# Mutational analysis of a minibinder against an Acidisoma lipoyl-binding domain

## The starting design

The starting design was an 85-residue helical minibinder, modelled against the strands and loops of a lipoyl-binding domain-containing protein from Acidisoma.

Starting design: SERRRRQRLLRQYLSPEYQMWMFRQQLQYLFNLMNQAAREGEIPGLPVFRSKEEFMRSPEFQRRYRAYQRLMREFIEEKRREAAQ

Target: MDIELVMPVLGEEMEEGQMRTWVKSEGDAVEQGEVIAIISTPKLDMDLECPATGFLKTILVDEDETAAIGAVLAIIETEDEDDAEREAPEQDDEA

Predicted complex (target, then binder):
């Protein structure tokens, strides 16, 4: 199951942040709460923690790139149950 | 499909676990920002907090967190509108 890591809502007037450093690489194992990146804001840099345990599947915003609040920075692939057990069957498979 | 993906994202943002993660990012940021301001003397009477737990009990955190809760509510409402398209 894929979990999206987004640029978090951090400040009252924050509009975007910059990806300063990825501490992890695509394919690396990651744990919920583990620091996986450093982001820069106008006021300070901060450590960015992983939202779920799994693997860092895809990086969507590279170092030195800027992302708006809520933009997806990376995809975390989790080892949660396969989606077939919890989700409805394909209902738009012919579209 | 794009509609299914947007609804899955909405469920992610609404999950207690994901909202706790967002809260933890906000707490870390505000904690560091307030301690920086205290060390620099920018806010009279603001102490340097020794831990996040101490900070969370302070009136300074409680007042600022209400603003963040409002911002999160607006963010979620925007995502609900997007998922309904």
């Amino acid at each position: 199951m894929d979990i999206e890591l987004v640029m978090p809502v951090l400040g009252e007037e924050m509009e975007e942040g910059q990806m300063r450093t990825w501490v992890k690489s695509e394919g690396d194992a990651v744990e919920q709460g583990e620091v996986i990146a450093i982001i820069s804001t106008p006021k300070l840099d901060m450590d960015l923690e992983c939202p779920a345990t799994g693997f860092l599947k895809t990086i969507l915003v590279d170092e030195d790139e800027t992302a708006a609040i809520g933009a997806v920075l990376a995809i975390i692939e989790t080892e949660d149950e396969d989606d077939a057990e919890r989700e409805a069957p394909e209902q738009d498979d012919e579209a | 499909s794009e509609r299914r993906r947007r609804q899955r994202l909405l469920r992610q943002y609404l999950s207690p676990e994901y909202q706790m993660w967002m809260f933890r990012q906000q707490l870390q940021y505000l904690f560091n920002l307030m301690n920086q301001a205290a060390r620099e003397g920018e806010i009279p009477g603001l102490p340097v907090f020794r831990s996040k737990e101490e900070f969370m009990r302070s009136p300074e955190f409680q007042r600022r967190y209400r603003a963040y809760q409002r911002l999160m509510r607006e963010f979620i409402e925007e995502k609900r509108r997007e998922a309904a398209q």

Binder helix 2 formed the centre of the interface. Its Tyr18 and Trp21 lay between the target's N-terminal strand and Pro51, Met22 and Gln26 met the target loop spanning Pro8 to Glu13, and Tyr29 reached a patch around target Leu44. Helix 1 flanked the N-terminal strand, while helix 4 covered the loop.

All structures and binding changes were predicted computationally, not measured in the laboratory. Each mutant was made from, and compared with, the best design so far, termed the working design. Residues belong to the binder unless assigned to the target.

## Helix 2 and the target strands

The Arg11Val/Tyr29Gln mutant scored far below the starting design. Tyr29 had nestled among target Leu10, Thr41, Leu44 and Met46, hydrogen bonding to the threonine, whereas glutamine reached only the methionine. Position 11 in helix 1 made no lasting contact in either form, so loss of the ring from this largely hydrophobic patch was the likelier cause.

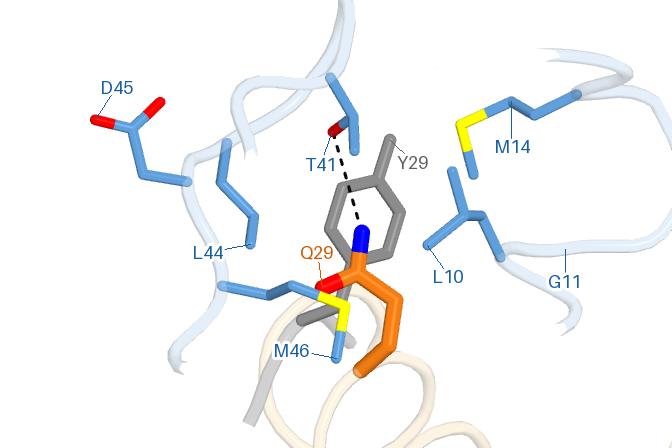
Tyr29Gln near target Leu10, Thr41, Leu44 and Met46, with the old side chain gray, the new one orange and target residues blue. In every panel, a dashed line is a polar contact in that particular model; the text goes by what most predictions agree on, which may be fewer bonds.

Combining Leu9Asn, Trp21Ile and Asn32Ile greatly reduced predicted binding. Trp21 had spanned target Leu5, Val6, Glu49 and Pro51 and hydrogen bonded to the glutamate's backbone. The smaller isoleucine, lacking a side-chain donor, met only target Gln32 and Pro51. Asn9 still touched target Glu4 and Ile32 settled against target Leu44, which pointed to the tryptophan as the main loss.

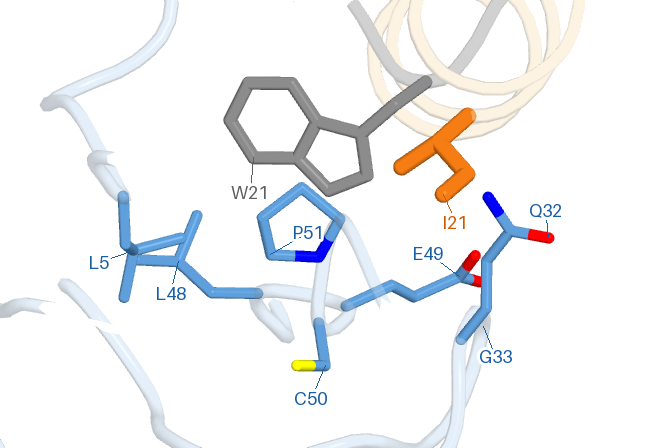
Trp21Ile beside target Leu5, Gln32, Glu49 and Pro51.

Gln36Phe left predicted binding essentially unchanged, and the starting design was kept. Far along helix 2, the glutamine had only grazed target Lys43 and Leu44, and the phenyl ring found no stable partner.

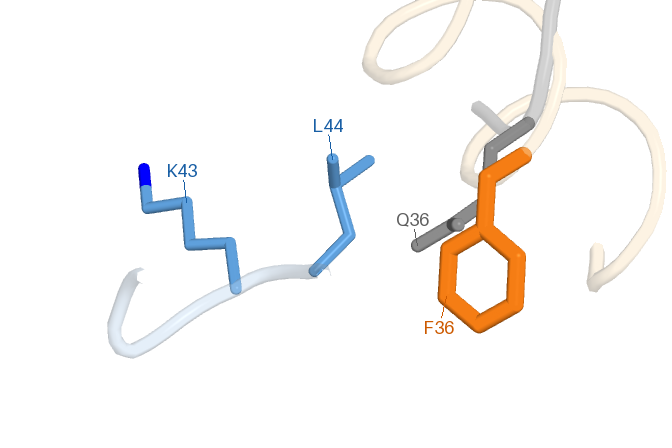
Gln36Phe near target Lys43 and Leu44.

The Gln28Met/Tyr29Phe mutant also scored level with the working design and was not retained. Phe29 preserved the tyrosine's packing without its hydrogen bond to target Thr41, while Met28 added contacts with target Met46 and Glu49. The ring therefore seemed more important than the hydroxyl, although the methionine may have compensated.

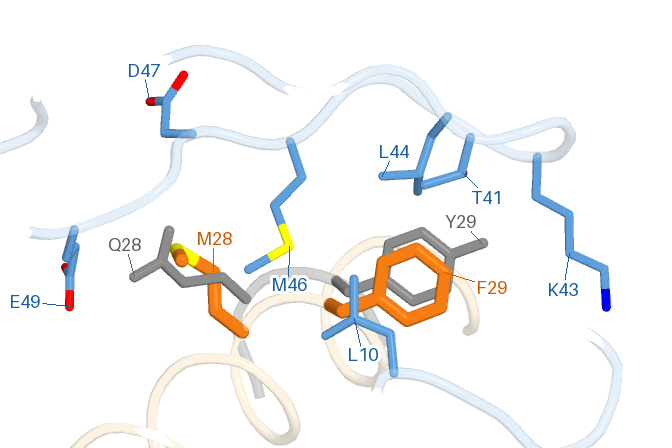
Tyr29Phe and Gln28Met with target Leu10, Thr41, Leu44, Met46 and Glu49.

Tyr18Leu, Gln28Ile and Phe75Leu together scored far below the working design. Tyr18 had lain along target Ile3, Glu4 and Val6, hydrogen bonding to that strand's backbone, but leucine kept only the contact with target Pro51. In helix 4, Leu75 lost touch with target Gly70. Ile28 reached target Met46 and Glu49, and the whole binder shifted, so the effect could not be assigned to one mutation.

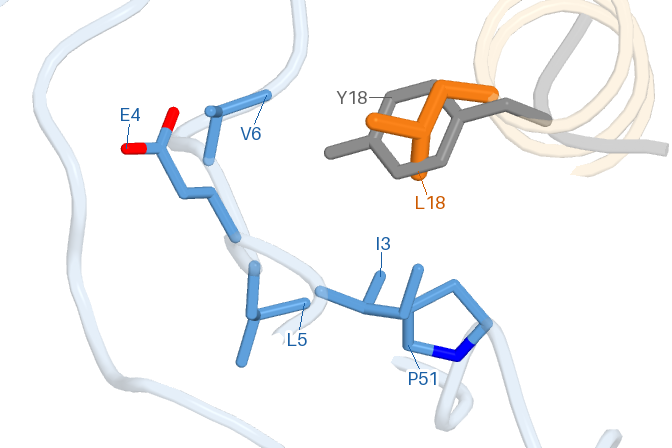
Tyr18Leu beside target Ile3, Glu4, Val6 and Pro51.

## Around target Val9

Leu71Tyr made little difference to predicted binding and was set aside. This helix 4 residue stayed on target Val9 while exchanging target Gly11 and Glu12 for Ile69, suggesting room for a larger side chain but no net benefit.

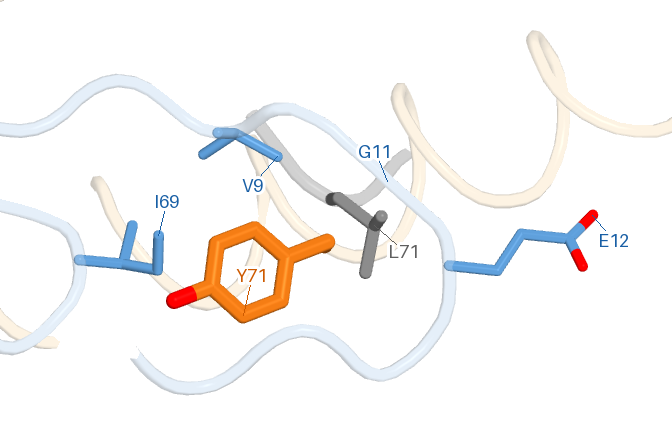
Leu71Tyr with target Val9, Gly11, Glu12 and Ile69.

With Arg3Glu, Arg11Ala and Met22Arg, predicted binding fell sharply. Met22 had covered target Pro8 and Val9, whereas arginine merely brushed target Val6, and Tyr18 lost part of its packing. Neither helix 1 position engaged the target, so placing a charge at a nonpolar site was the most plausible explanation.

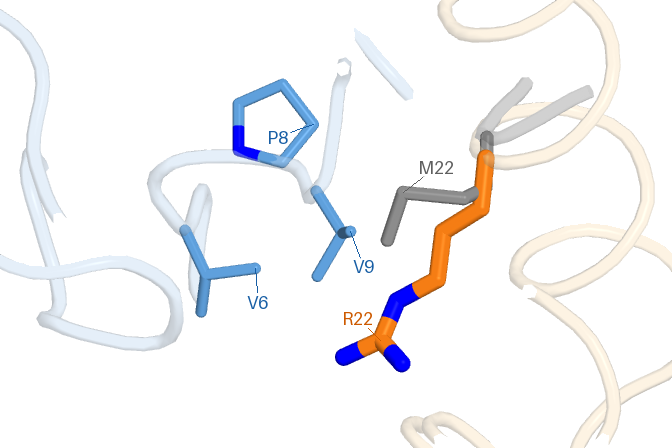
Met22Arg near target Val6, Pro8 and Val9.

## Around target Glu49

The Arg3Val/Leu9Lys/Gln25Arg mutant scored about the same as the working design and was not adopted. Val3 stayed clear of the target, Lys9 formed a salt bridge with target Glu4, and Arg25 replaced the glutamine's hydrogen bonds to target Glu49 with another. Arg24 lost its own bridge to that glutamate, however, so gains and losses may have cancelled.

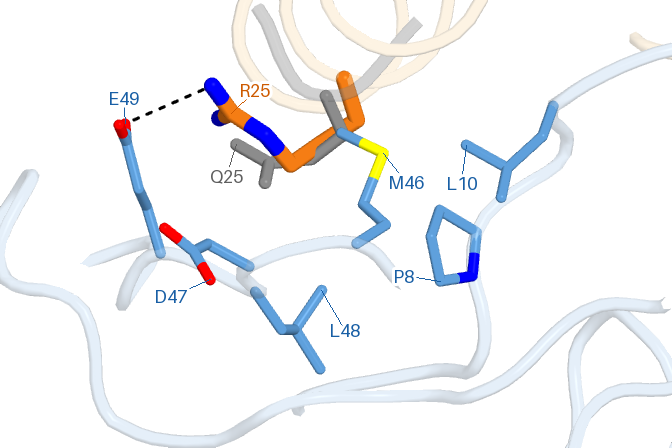
Gln25Arg among target Pro8, Met46, Leu48 and Glu49.

Arg3Val, Arg24Asn and Met72Leu likewise left predicted binding unchanged and were dropped. Val3 again made no contact, Asn24 gave up the salt bridge to target Glu49, and Leu72 withdrew from target Val9. Both interactions thus appeared dispensable.

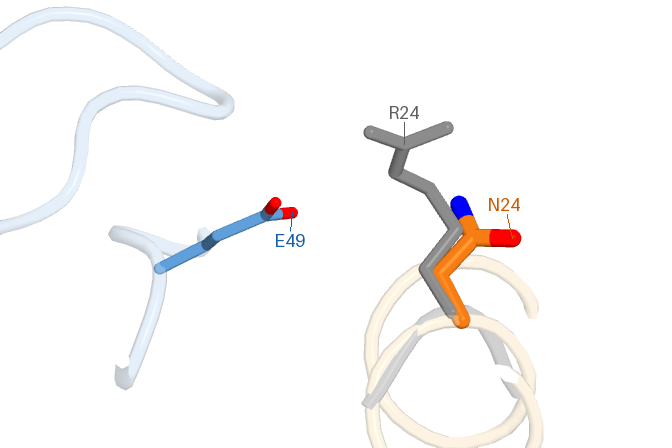
Arg24Asn beside target Glu49.

Gln28Met alone scored on a par with the working design, which stayed in place. The glutamine had made no persistent contact, and methionine only skimmed target Met46, Asp47 and Glu49.

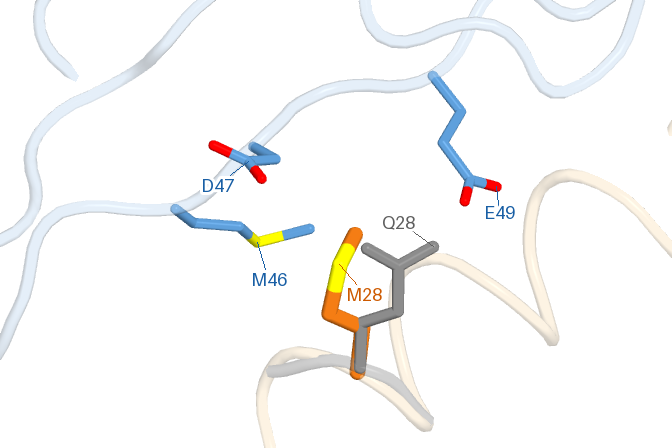
Gln28Met near target Met46, Asp47 and Glu49.

Gln28Leu, at the same position, strongly reduced predicted binding. Leucine also touched target Met46 and Glu49 only lightly, so its own contacts did not explain the difference. Elsewhere, Trp21 lost target Val6, and Met22 and Leu71 lost target Val9. A branched side chain here may have disturbed the seating of helix 2, which would also fit the earlier mutant containing Ile28.

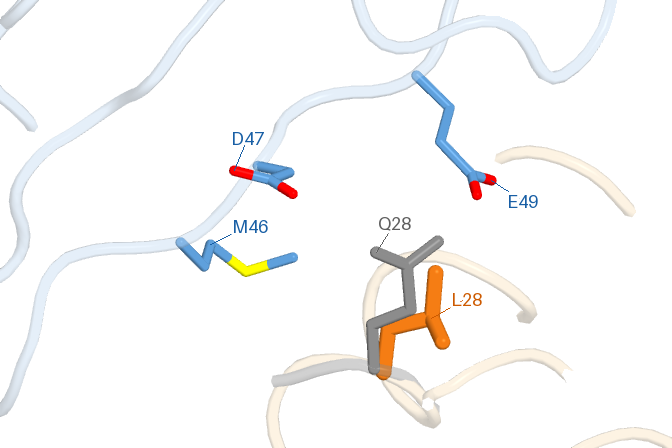
Gln28Leu near target Met46, Asp47 and Glu49.

## The target's N-terminal strand and adjoining loop

The Arg66Glu/Tyr68Phe mutant scored above the starting design and became the working design. The contacts of these helix 4 residues offered no explanation. Phe68 lost the tyrosine's packing and backbone hydrogen bond with target Leu10, and position 66 had no stable target partner before or after.

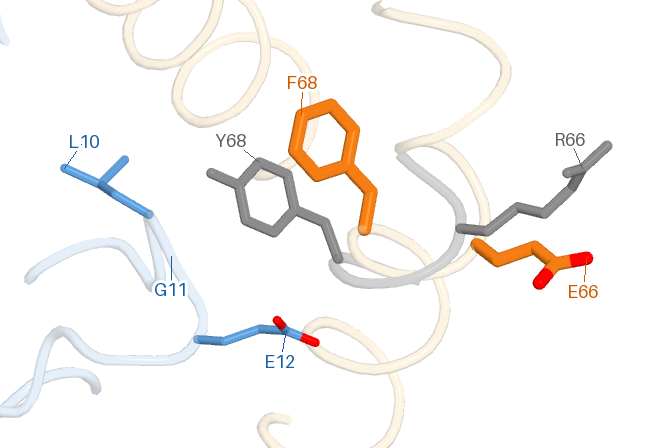
Tyr68Phe and Arg66Glu with target Leu10, Gly11 and Glu12.

On this new background, Gln12Tyr reduced predicted binding. The helix 1 glutamine had hydrogen bonded to the backbone of target Asp2 and rested on target Ile3, and tyrosine kept only the latter contact. Tyr18 also lost its bond to the backbone of target Glu4, suggesting that the bulkier residue unsettled its neighbours along the strand.

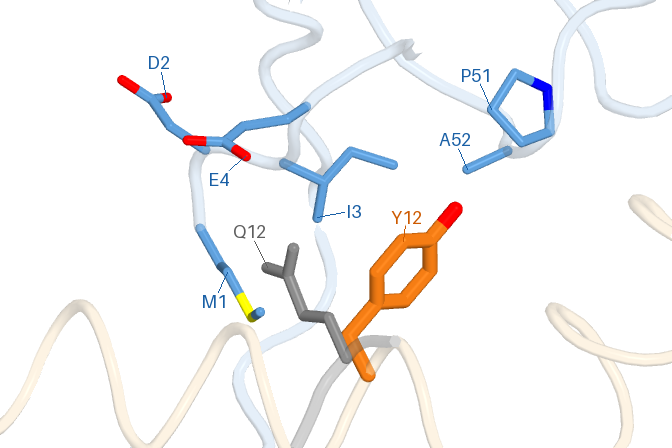
Gln12Tyr beside target Asp2, Ile3, Glu4 and Pro51.

Arg5Tyr, Glu17Gly and Gln26Asn together improved predicted binding, and all were carried forward. Gln26 had hydrogen bonded to the backbone of target Val9, and the shorter asparagine engaged that of target Leu10 as well. Position 5 remained marginal and position 17 out of contact. A better fit of the amide to the loop was a reasonable inference, although Gln26Asn was never tested alone.

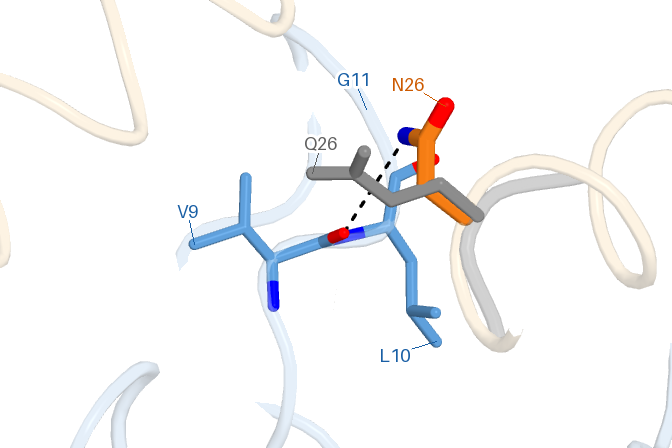
Gln26Asn with target Val9, Leu10 and Gly11.

Adding Arg8His and Leu9Arg had no appreciable effect on predicted binding, and neither was kept. His8 leaned on target Met1 in place of the arginine's hydrogen bond to the backbone of target Asp2. Arg9 took over that bond and paired with target Glu4, so helix 1 seemed mainly to have redistributed its contacts.

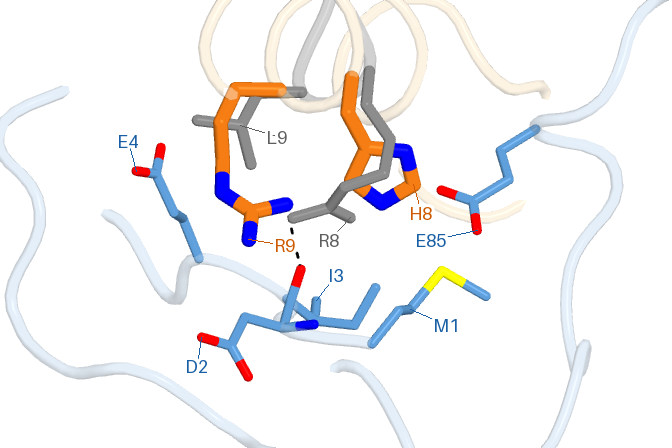
Arg8His and Leu9Arg near target Met1, Asp2 and Glu4.

The Arg8Met/Asn32Gly/Lys79Gln mutant scored far below the working design. Met8 and Gln79 lost hydrogen bonds to the backbones of target Asp2 and Gly70, respectively. Position 32 remained at the fringe of target Leu44, but glycine may have loosened helix 2, where Tyr29 lost its bond to target Thr41. These contributions could not be separated.

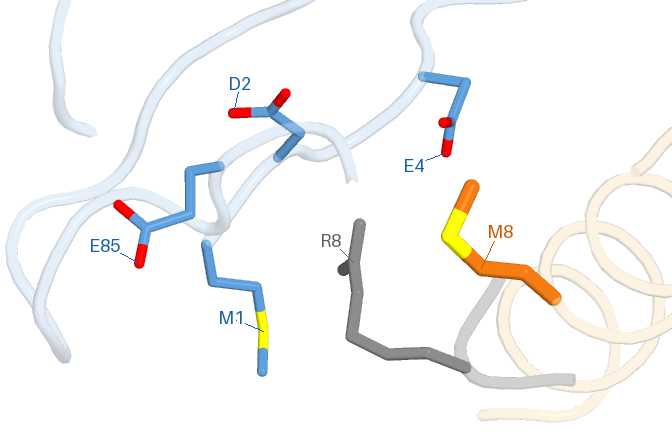
Arg8Met near target Met1, Asp2 and Glu4.

## Around target Leu10

Tyr29Lys with Phe75Gln caused a large reduction in predicted binding. The mutant could not be placed reliably on the target, so its contacts were unknown. Polar side chains had replaced the rings that covered the target's Leu10 and Leu44 patch and its Val6 and Gly70, probably removing important hydrophobic packing.

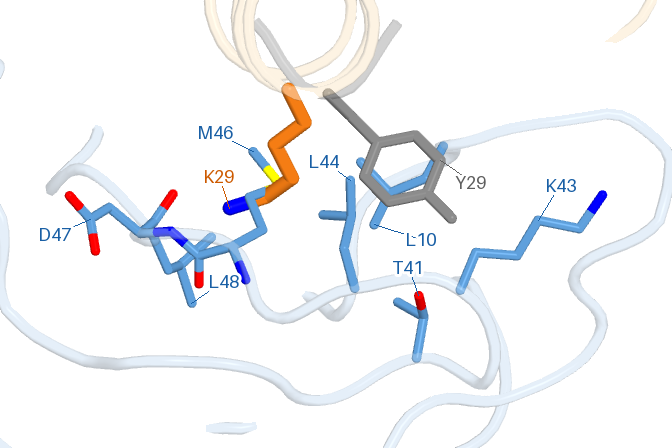
Tyr29Lys, laid onto the working design's pose, with target Leu10, Thr41, Leu44 and Met46.

Leu30Asn scored above the working design and was retained. The helix 2 leucine had scarcely reached target Leu10, whereas asparagine hydrogen bonded to its backbone. Gln25 also regained a hydrogen bond to target Glu49, and Arg64 formed a salt bridge with target Glu13. The exposed loop backbone apparently suited a small amide better than a hydrocarbon.

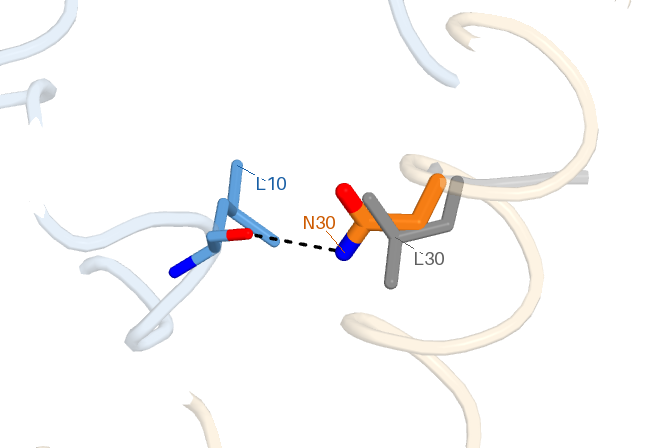
Leu30Asn beside target Leu10.

## The resulting interface

The best design carried Arg5Tyr, Glu17Gly, Gln26Asn, Leu30Asn, Arg66Glu and Tyr68Phe. It scored far above the starting design, and its interface was predicted with confidence.

Final design: SERRYRQRLLRQYLSPGYQMWMFRQNLQYNFNLMNQAAREGEIPGLPVFRSKEEFMRSPEFQRRYEAFQRLMREFIEEKRREAAQ

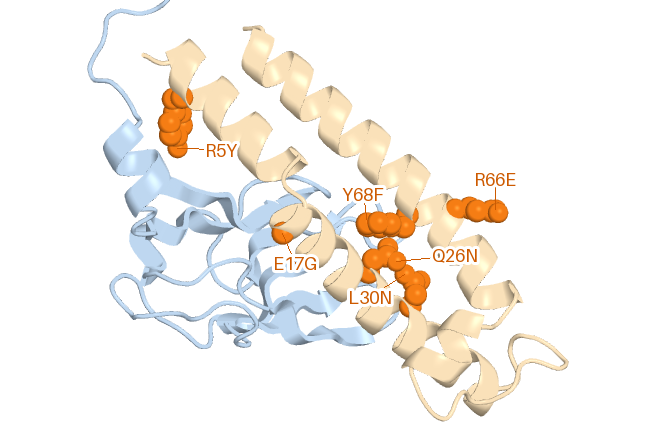
The final complex, with the target pale blue, the binder pale orange and side chains that differ from the start as orange spheres.

The predictions favored an interface carried by helix 2, with tyrosine at 18 and tryptophan at 21 to combine packing with hydrogen bonds to the target's strand backbones. They also favored methionine at 22 over target Pro8 and Val9, and tyrosine or phenylalanine at 29. These preferences were inferred from combined mutations. Along the target loop, the preferred partners were short amides that bonded to the backbone, namely Asn30 and, less certainly, Asn26. On the flanks, glutamine was preferred to tyrosine at 12, and Phe75 was probably worth preserving.

Extra salt bridges to target Glu4 and larger rings at 36 or 71 brought no predicted gain. The predictions argued against leucine at 28 and against smaller aliphatic, polar or charged replacements for the helix 2 anchors. More tentatively, they disfavored glycine at 32 combined with the loss of flanking hydrogen bonds to the target backbone.